Student: The target is a PqqD family protein, with this sequence: MSTEHASEEVPLPPFRVSPRTAWVDSRAQAQLCYVARPPEVGPQTLTGPGRALWLSWADGEPFDAGVRRLAREYGAPVQTVAADAEALARQLLDLGLLEPLGEPEMPGRD

The starting minibinder is: MIKLDLKKLLGLSKKELIKEIKKLVKKYNLEKKNKNIKKQIKRLEKVDDDKLGKEFIIFKYSFLVLMVNQENGINVDPEDIYKEFQEEIKKQ

Modelled complex:
């Protein structure tokens, strides 16, 4: 039985990298992604697992498949990678760098 | 080192901006280094030809410049680029 909490435990919606997000993946020595959504959201720098997750989502890899792949790559428990991925996805959704699929956008959001 | 001339970029059309991006990508062979760049360039044609769309494209160009400079050992904080961009927009 699934129970939804009306406040702080909103389920993670299906999402995509927003078409308004400017980003680049640098393969230089640091290996990082710069992501921003001008003019509202300044640059974020994603490294390590955060970079890998961003690239997974930008390529359209299904969330669960990407989590399992990265868990294998890093030698980490799937549950741990899933929790970290969900936390990052929520943060990026709040910033508007990721956007929900099929969810209406409310006007006047400042 | 590639220097950003944000004032010049703000004066360009969408079409001219995309041409500058393609030139940068070709010159530094960026598609070989990152497959996502090819998709991103293709999507630029679909960006609205308005103020916000042009600003998005200029910022994309700036990120590509940062990537090229970093590969040559020249690190610029992207926050500084963002602040400079915001200041230049206000002058327009």
């Amino acid at each position: 039985m699934s129970t939804e909490h009306a406040s702080e435990e909103v389920p993670l919606p299906p999402f995509r990298v927003s078409p308004r997000t400017a980003w680049v993946d640098s393969r230089a020595q640091a290996q990082l992604c710069y992501v921003a959504r001008p003019p509202e959201v300044g640059p974020q720098t994603l490294t390590g697992p955060g970079r890998a997750l961003w690239l997974s989502w930008a390529d359209g890899e299904p969330f669960d498949a990407g989590v399992r792949r990265l868990a294998r790559e890093y030698g980490a428990p799937v549950q741990t990678v899933a929790a970290d991925a969900e936390a990052l996805a929520r943060q990026l959704l709040d910033l508007g760098l990721l956007e929900p699929l099929g969810e209406p956008e409310m006007p006047g959001r400042d | 080192m590639i220097k950003l001339d944000l004032k010049k970029l703000l004066g360009l059309s969408k079409k001219e901006l995309i041409k500058e991006i393609k030139k940068l990508v070709k010159k530094y062979n960026l598609e070989k280094k990152n497959k996502n760049i090819k998709k991103q360039i293709k999507r630029l044609e679909k960006v609205d030809d308005d103020k916000l769309g042009k600003e998005f494209i200029i910022f994309k160009y700036s990120f590509l410049v940062l990537m090229v400079n970093q590969e040559n050992g020249i690190n610029v904080d992207p926050e500084d680029i963002y602040k400079e961009f915001q200041e230049e927009i206000k002058k327009q």

All structures and effects on binding here are computed rather than measured. What does the binder substitution N36H do?

Tutor: Predicted binding is much stronger, and this variant becomes the current lead. Asn36, in the binder's third helix, rests against Trp23 on a target strand. Histidine keeps that contact and adds a hydrogen bond to target Asp59, while binder Gln40 stops packing against Trp23. The ring may offer tryptophan a better packing surface, so the new bond need not be the cause.

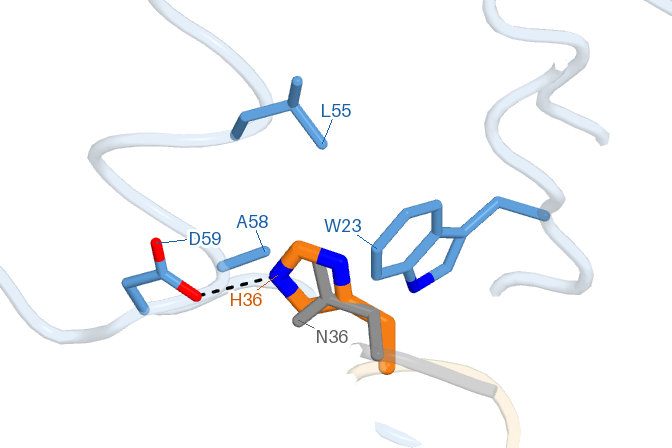
N36H, with the old side chain in gray, the new one in orange, and target Trp23, Leu55, Ala58 and Asp59 in blue. Dashes in these pictures mark polar contacts in a single prediction; some don't hold up in repeat predictions, and the text doesn't count them.

Student: What about Q86I, in the fifth helix?

Tutor: It is predicted to boost binding and is carried forward. Glutamine has no steady contact with the target, whereas isoleucine just grazes target Pro39. A nonpolar side chain plausibly suits the proline ring, though so light a touch is thin evidence.

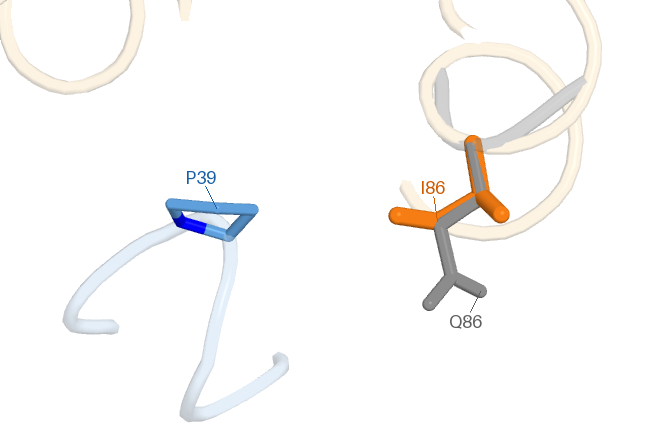
Q86I, shown with target Pro39.

Student: How does N75S fare?

Tutor: Predicted binding is essentially unchanged, so the current lead stays. Neither asparagine nor serine at this binder loop position steadily engages the target. Binder Tyr82 gains packing against target Pro39, with no evident benefit.

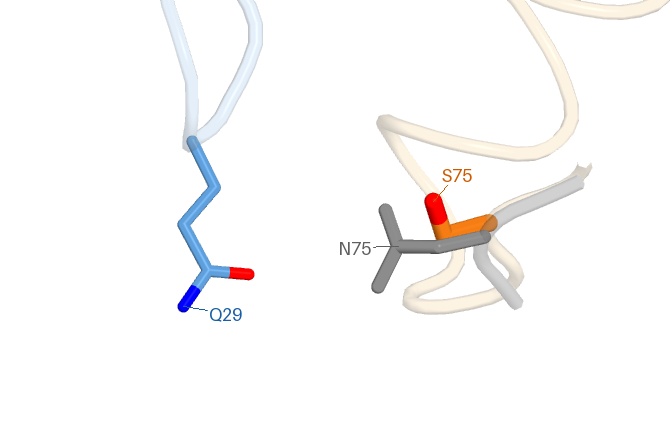
N75S, shown with target Gln29.

Student: And N34D together with P78I?

Tutor: The pair is disfavored by the calculation. Binder Asn34, in a loop, hydrogen-bonds to the backbone of target Asp25, which aspartate only brushes. In the fifth helix, isoleucine lies against target Tyr34 and Pro43 just as proline does. Losing the bond and bringing like charges together could explain the result, but neither substitution is tested alone.

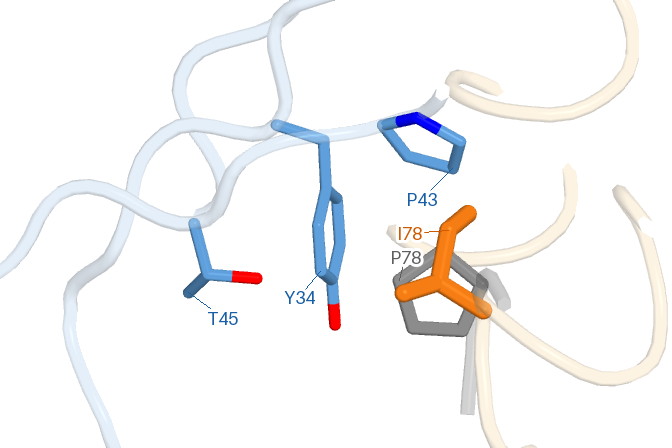
P78I, shown with target Tyr34, Pro43 and Thr45.

Student: What happens with L66A, in the fourth helix?

Tutor: This variant is expected to be a much weaker binder. Both leucine and alanine touch target Tyr34, and binder Phe59 even gains contact with target Pro43. The likely cost is buried surface, since a methyl group covers far less of an aromatic ring than leucine can.

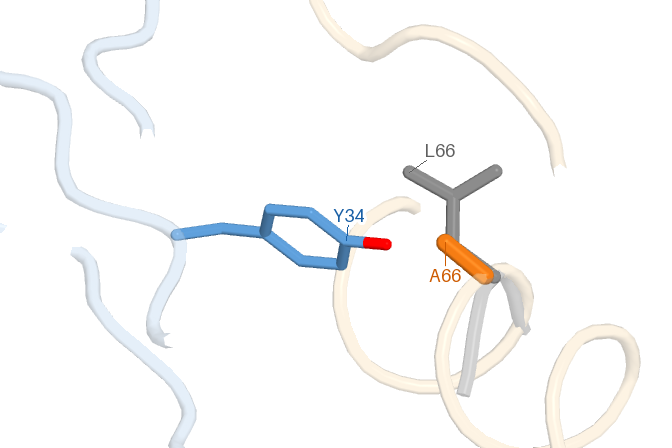
L66A, shown with target Tyr34.

Student: Back in the loop, what does N75D do?

Tutor: The calculation is about neutral on it, and Asn75 stays. Aspartate skims target Tyr34. Elsewhere, binder Lys51 gains a backbone hydrogen bond to target Arg20, and binder Arg43 leaves target Pro19. Like the serine variant, this suggests that position 75 contributes little.

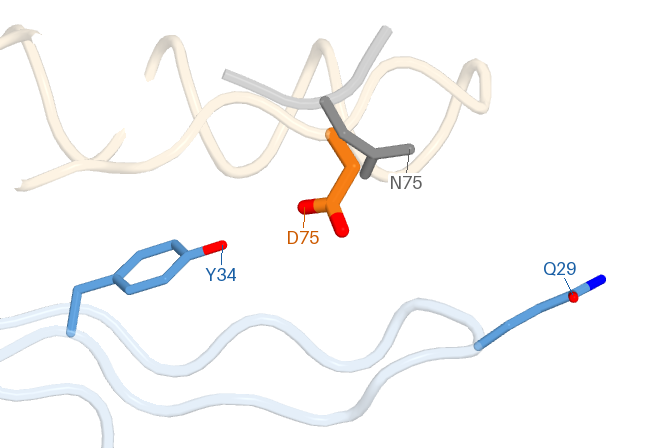
N75D, shown with target Gln29 and Tyr34.

Student: How about H36K?

Tutor: It is predicted to destabilize the complex greatly. Lysine still lies against target Trp23, and forms a salt bridge with target Asp59 in place of histidine's hydrogen bond. However, binder Lys35 loses its own bridge to Asp59, and binder Glu55 leaves target Pro38. New packing of binder Tyr82 and Ile86 against target Pro39 does not compensate. Perhaps the adjacent lysines compete for the same carboxylate, and a flexible, charged chain suits this spot poorly.

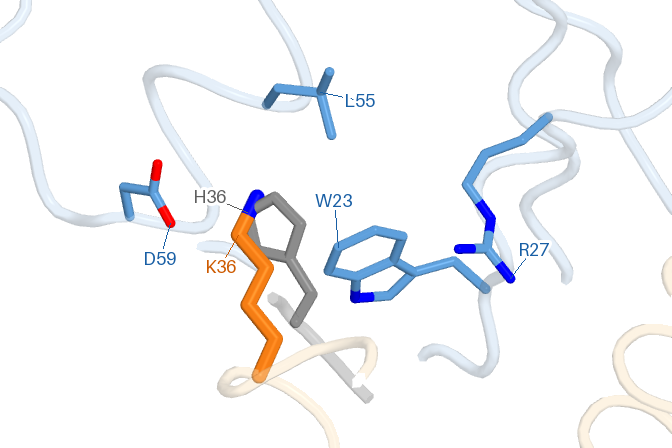
H36K, shown with target Trp23, Arg27, Leu55 and Asp59.

Student: What comes of combining L52Y and E55Y in the fourth helix?

Tutor: Predicted binding is stronger, so both join N36H and Q86I in the current lead. Binder Leu52 contacts target Arg20, whereas Tyr52 turns to Pro39. Binder Glu55 meets target Pro38, whereas Tyr55 covers Pro38 and Pro39. Binder Phe85 also settles onto these prolines and Tyr82 onto target Val41, while binder Arg43 and Met67 leave target Pro19 and Val24, respectively. Aromatic faces pack well against proline rings, which probably helps, though the credit cannot be divided between the tyrosines.

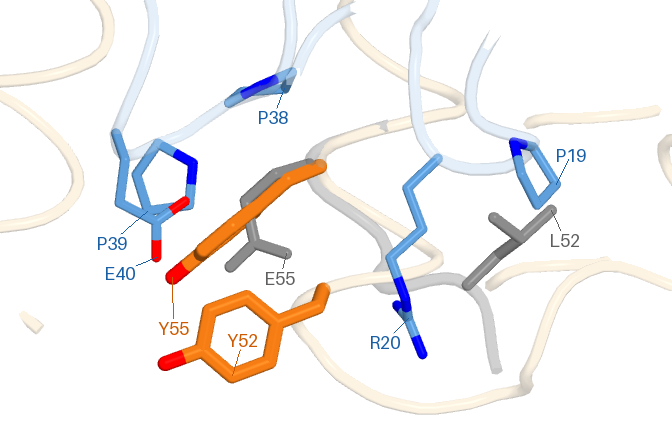
L52Y and E55Y, shown with target Pro19, Arg20, Pro38, Pro39 and Glu40.

Student: What does Q40H do in the third helix?

Tutor: Predicted binding holds about level, and glutamine stays. Histidine preserves the hydrogen bond to the backbone of target Trp23 and adds packing against that residue. Keeping the bond may be what makes the two interchangeable.

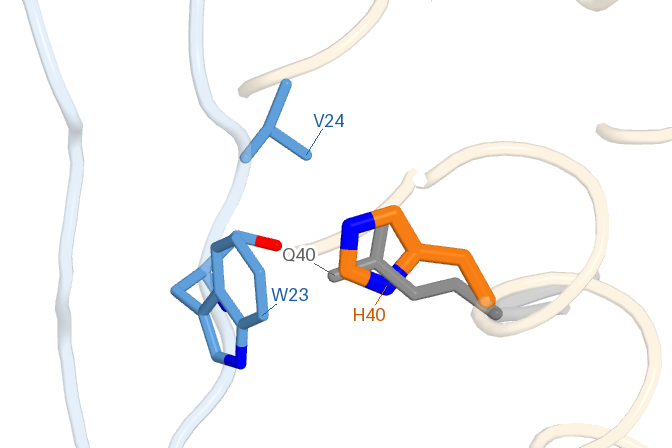
Q40H, shown with target Trp23 and Val24.

Student: And F85W, in the fifth helix?

Tutor: It is predicted to diminish binding sharply. Tryptophan meets target Pro38 and Pro39 as phenylalanine does, but other contacts shift. Binder Tyr82 loses target Val41, binder Met67 replaces Leu64 against target Val24, and binder Phe59 gains target Ala36. The larger ring may disturb how the helices sit, although the contacts do not explain so large a loss.

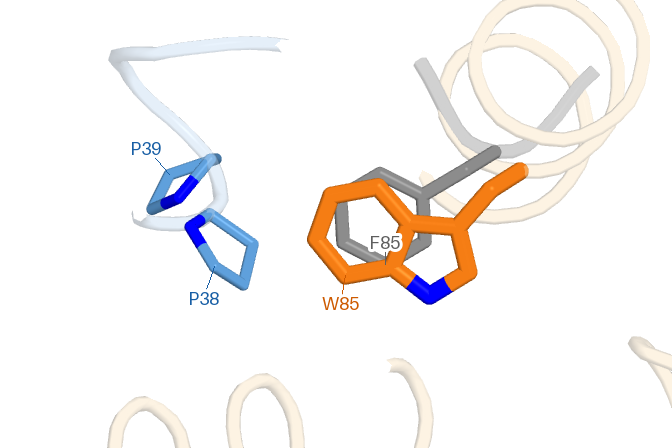
F85W, shown with target Pro38 and Pro39.

Student: How does H36I compare with the current lead?

Tutor: It is expected to bind about equally well, and histidine is retained. Isoleucine keeps the packing against target Trp23 but cannot hydrogen-bond to target Asp59, and binder Lys35 loses its salt bridge there too. Those polar links thus look dispensable here, and the lost bridge alone is unlikely to explain the lysine result. Across all the variants, position 36 seems to want a fairly bulky, largely uncharged partner for Trp23.

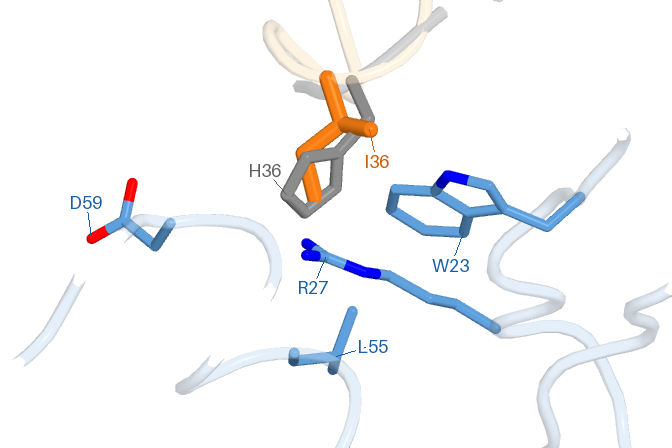
H36I, shown with target Trp23, Arg27, Leu55 and Asp59.

Student: What about F63I, in the fourth helix?

Tutor: Predicted binding is far weaker. Binder Phe63 spans target Ala22, Trp23 and Val24 on one strand, Tyr34, Val35 and Ala36 on another, and Pro43. Isoleucine reaches only the first strand. Binder Phe59 picks up Ala36 and Pro43, and binder Met67 picks up Val24, but binder Tyr55 loses target Pro38. The broad ring apparently fills this nonpolar site in a way its neighbors cannot replace.

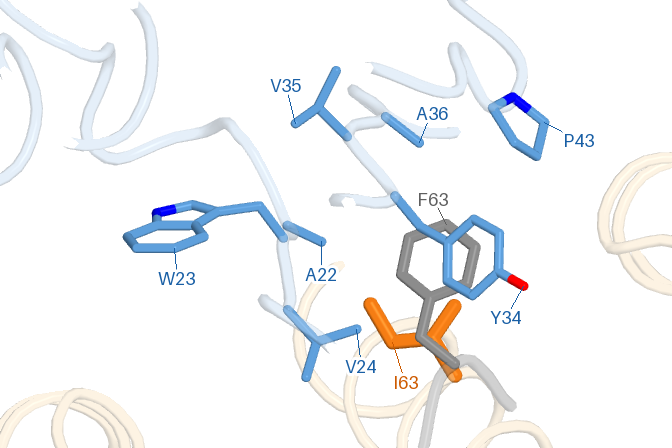
F63I, shown with target Ala22, Trp23, Val24, Tyr34, Val35, Ala36 and Pro43.

Student: What is the effect of K33Y?

Tutor: The calculation shows no real preference, so it is not adopted. Lysine and tyrosine at this binder loop position both only graze target Arg27, suggesting a peripheral site. Binder Tyr82 gains packing against target Pro39, again without evident benefit.

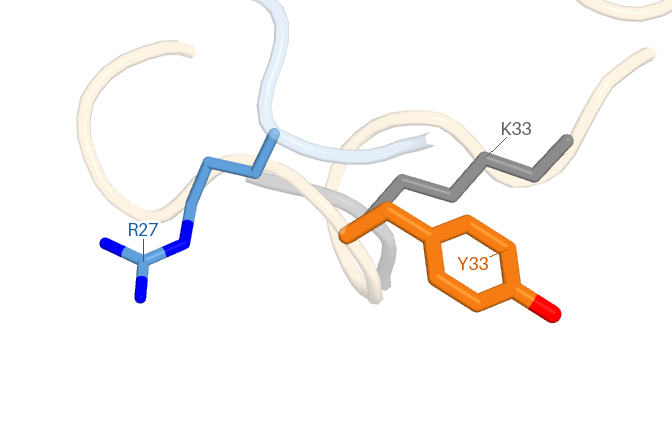
K33Y, shown with target Arg27.

Student: And Q40R?

Tutor: That one is strongly disfavored by the calculation. Arginine leans on target Trp23 but loses glutamine's hydrogen bond to its backbone. Nearby, binder Asn34 loses its bond to target Asp25, binder Lys35 its bridge to target Asp59, and binder His36 its packing against Trp23. Since histidine is tolerated at position 40, arginine's length and charge probably unsettle the whole patch.

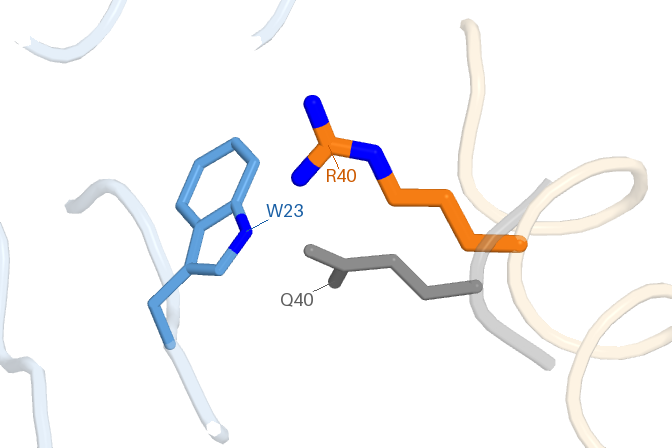
Q40R, shown with target Trp23.

Student: How does Y82K turn out, in the fifth helix?

Tutor: It is expected to be a weaker binder. Binder Tyr82 hydrogen-bonds to the backbone of target Pro39 and lies along Val41, Gly42 and Pro43, of which lysine keeps only Pro43. Binder Tyr55 also loses Pro39, and binder Phe85 loses Pro38 and Pro39, although binder Phe59 and Met67 gain packing. The tyrosine seems to help hold the surrounding aromatics against this target loop.

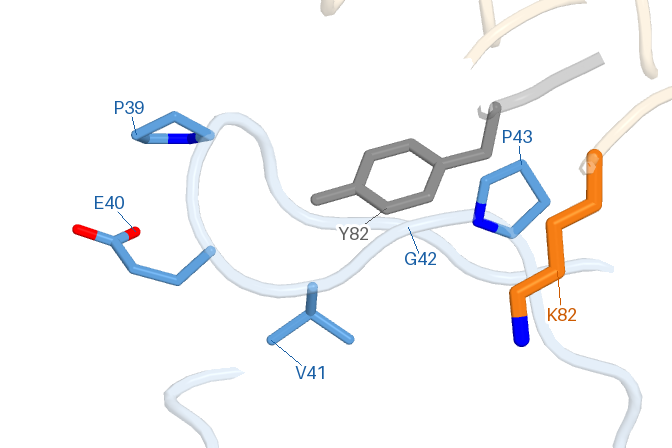
Y82K, shown with target Pro39, Glu40, Val41, Gly42 and Pro43.

Student: What about Y55E with Q70S, both in the fourth helix?

Tutor: Together they are predicted to destabilize the complex. Restoring glutamate at 55 keeps target Pro38 but gives up Pro39. Binder Gln70 hydrogen-bonds to target Ser26, whereas the shorter serine has no lasting contact. Binder Phe85 also leaves Pro38, and binder Met67 replaces Leu64 against target Val24. Either substitution, or both, could be responsible.

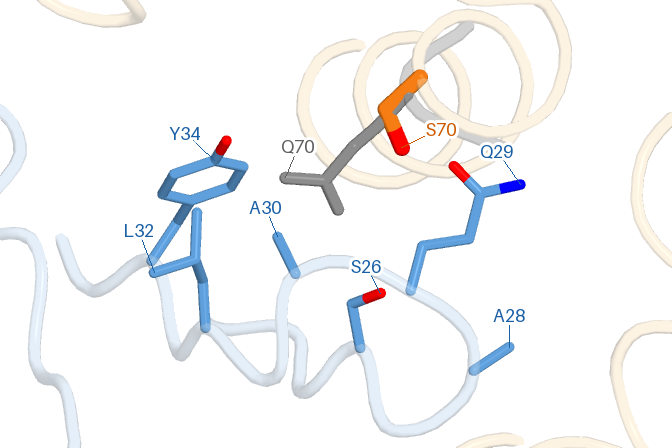
Q70S, shown with target Ser26, Ala28, Gln29, Ala30, Leu32 and Tyr34.

Student: What does F59L do in that same helix?

Tutor: Predicted binding is much weaker. Leucine keeps phenylalanine's contact with target Pro38 and adds target Ala22. However, binder Tyr55 loses target Pro39, binder Phe63 loses target Val35, and Met67 again takes over from Leu64 at target Val24. The cost may lie in those disturbed neighbors.

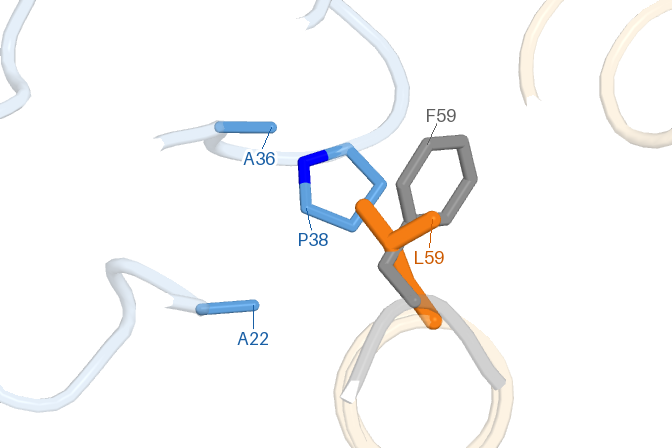
F59L, shown with target Ala22, Ala36 and Pro38.

Student: And F59I?

Tutor: It leaves predicted binding about the same, so Phe59 stays. Isoleucine touches target Ala22 and Pro38 just as leucine does. Binder Met67 gains target Val24, while binder Tyr82 and Phe85 lose target Val41 and Pro39, respectively. An aromatic ring therefore seems unnecessary here. Binder Tyr55 and Phe63 keep their contacts this time, which may be why the isomers differ, but that is uncertain.

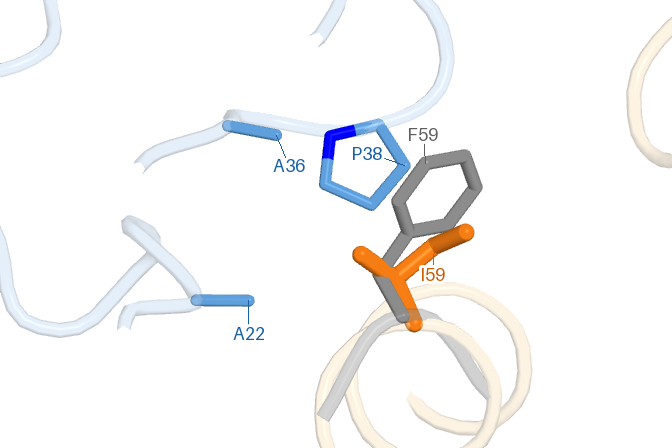
F59I, shown with target Ala22, Ala36 and Pro38.

Student: Which design is best overall?

Tutor: The one carrying N36H, L52Y, E55Y and Q86I. Its predicted binding is much stronger than that of the starting design, and its interface is modelled with confidence. Its sequence is: MIKLDLKKLLGLSKKELIKEIKKLVKKYNLEKKNKHIKKQIKRLEKVDDDKYGKYFIIFKYSFLVLMVNQENGINVDPEDIYKEFIEEIKKQ

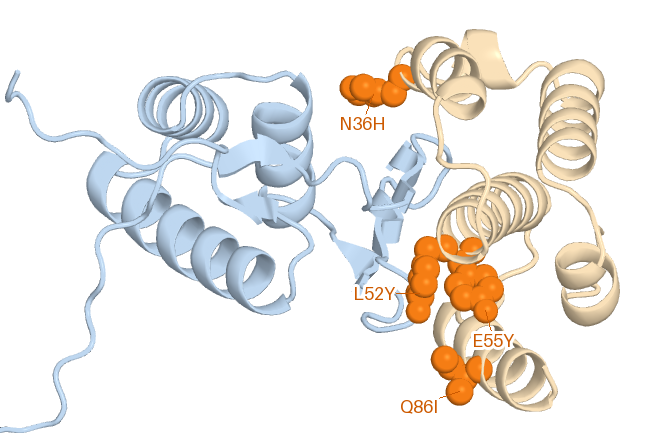
The whole final complex, with the target in pale blue, the binder in pale orange, and the side chains changed by N36H, L52Y, E55Y and Q86I as orange spheres.

Student: So what does this target want from a binder?

Tutor: The predictions favor substantial nonpolar cover for the target's strands, with binder Phe63 across them and Leu66 against target Tyr34. Around the target loop from Pro38 to Pro43, they favor the binder's aromatic group of Tyr52, Tyr55, Tyr82 and Phe85, with Ile86 at its edge. At target Trp23, they favor histidine or isoleucine at binder position 36 for packing, and glutamine or histidine at 40 to bond with the backbone. The hydrogen bonds of binder Asn34 and Gln70 may also be worth keeping, though that evidence comes from paired substitutions.

They disfavor long, positively charged side chains at binder positions 36, 40 and 82, smaller ones at 63 and 66, and tryptophan at 85. Position 59 accepts phenylalanine or isoleucine but not leucine, so shape appears to matter as well as hydrophobicity. The substitutions tried at loop positions 33 and 75 make little predicted difference.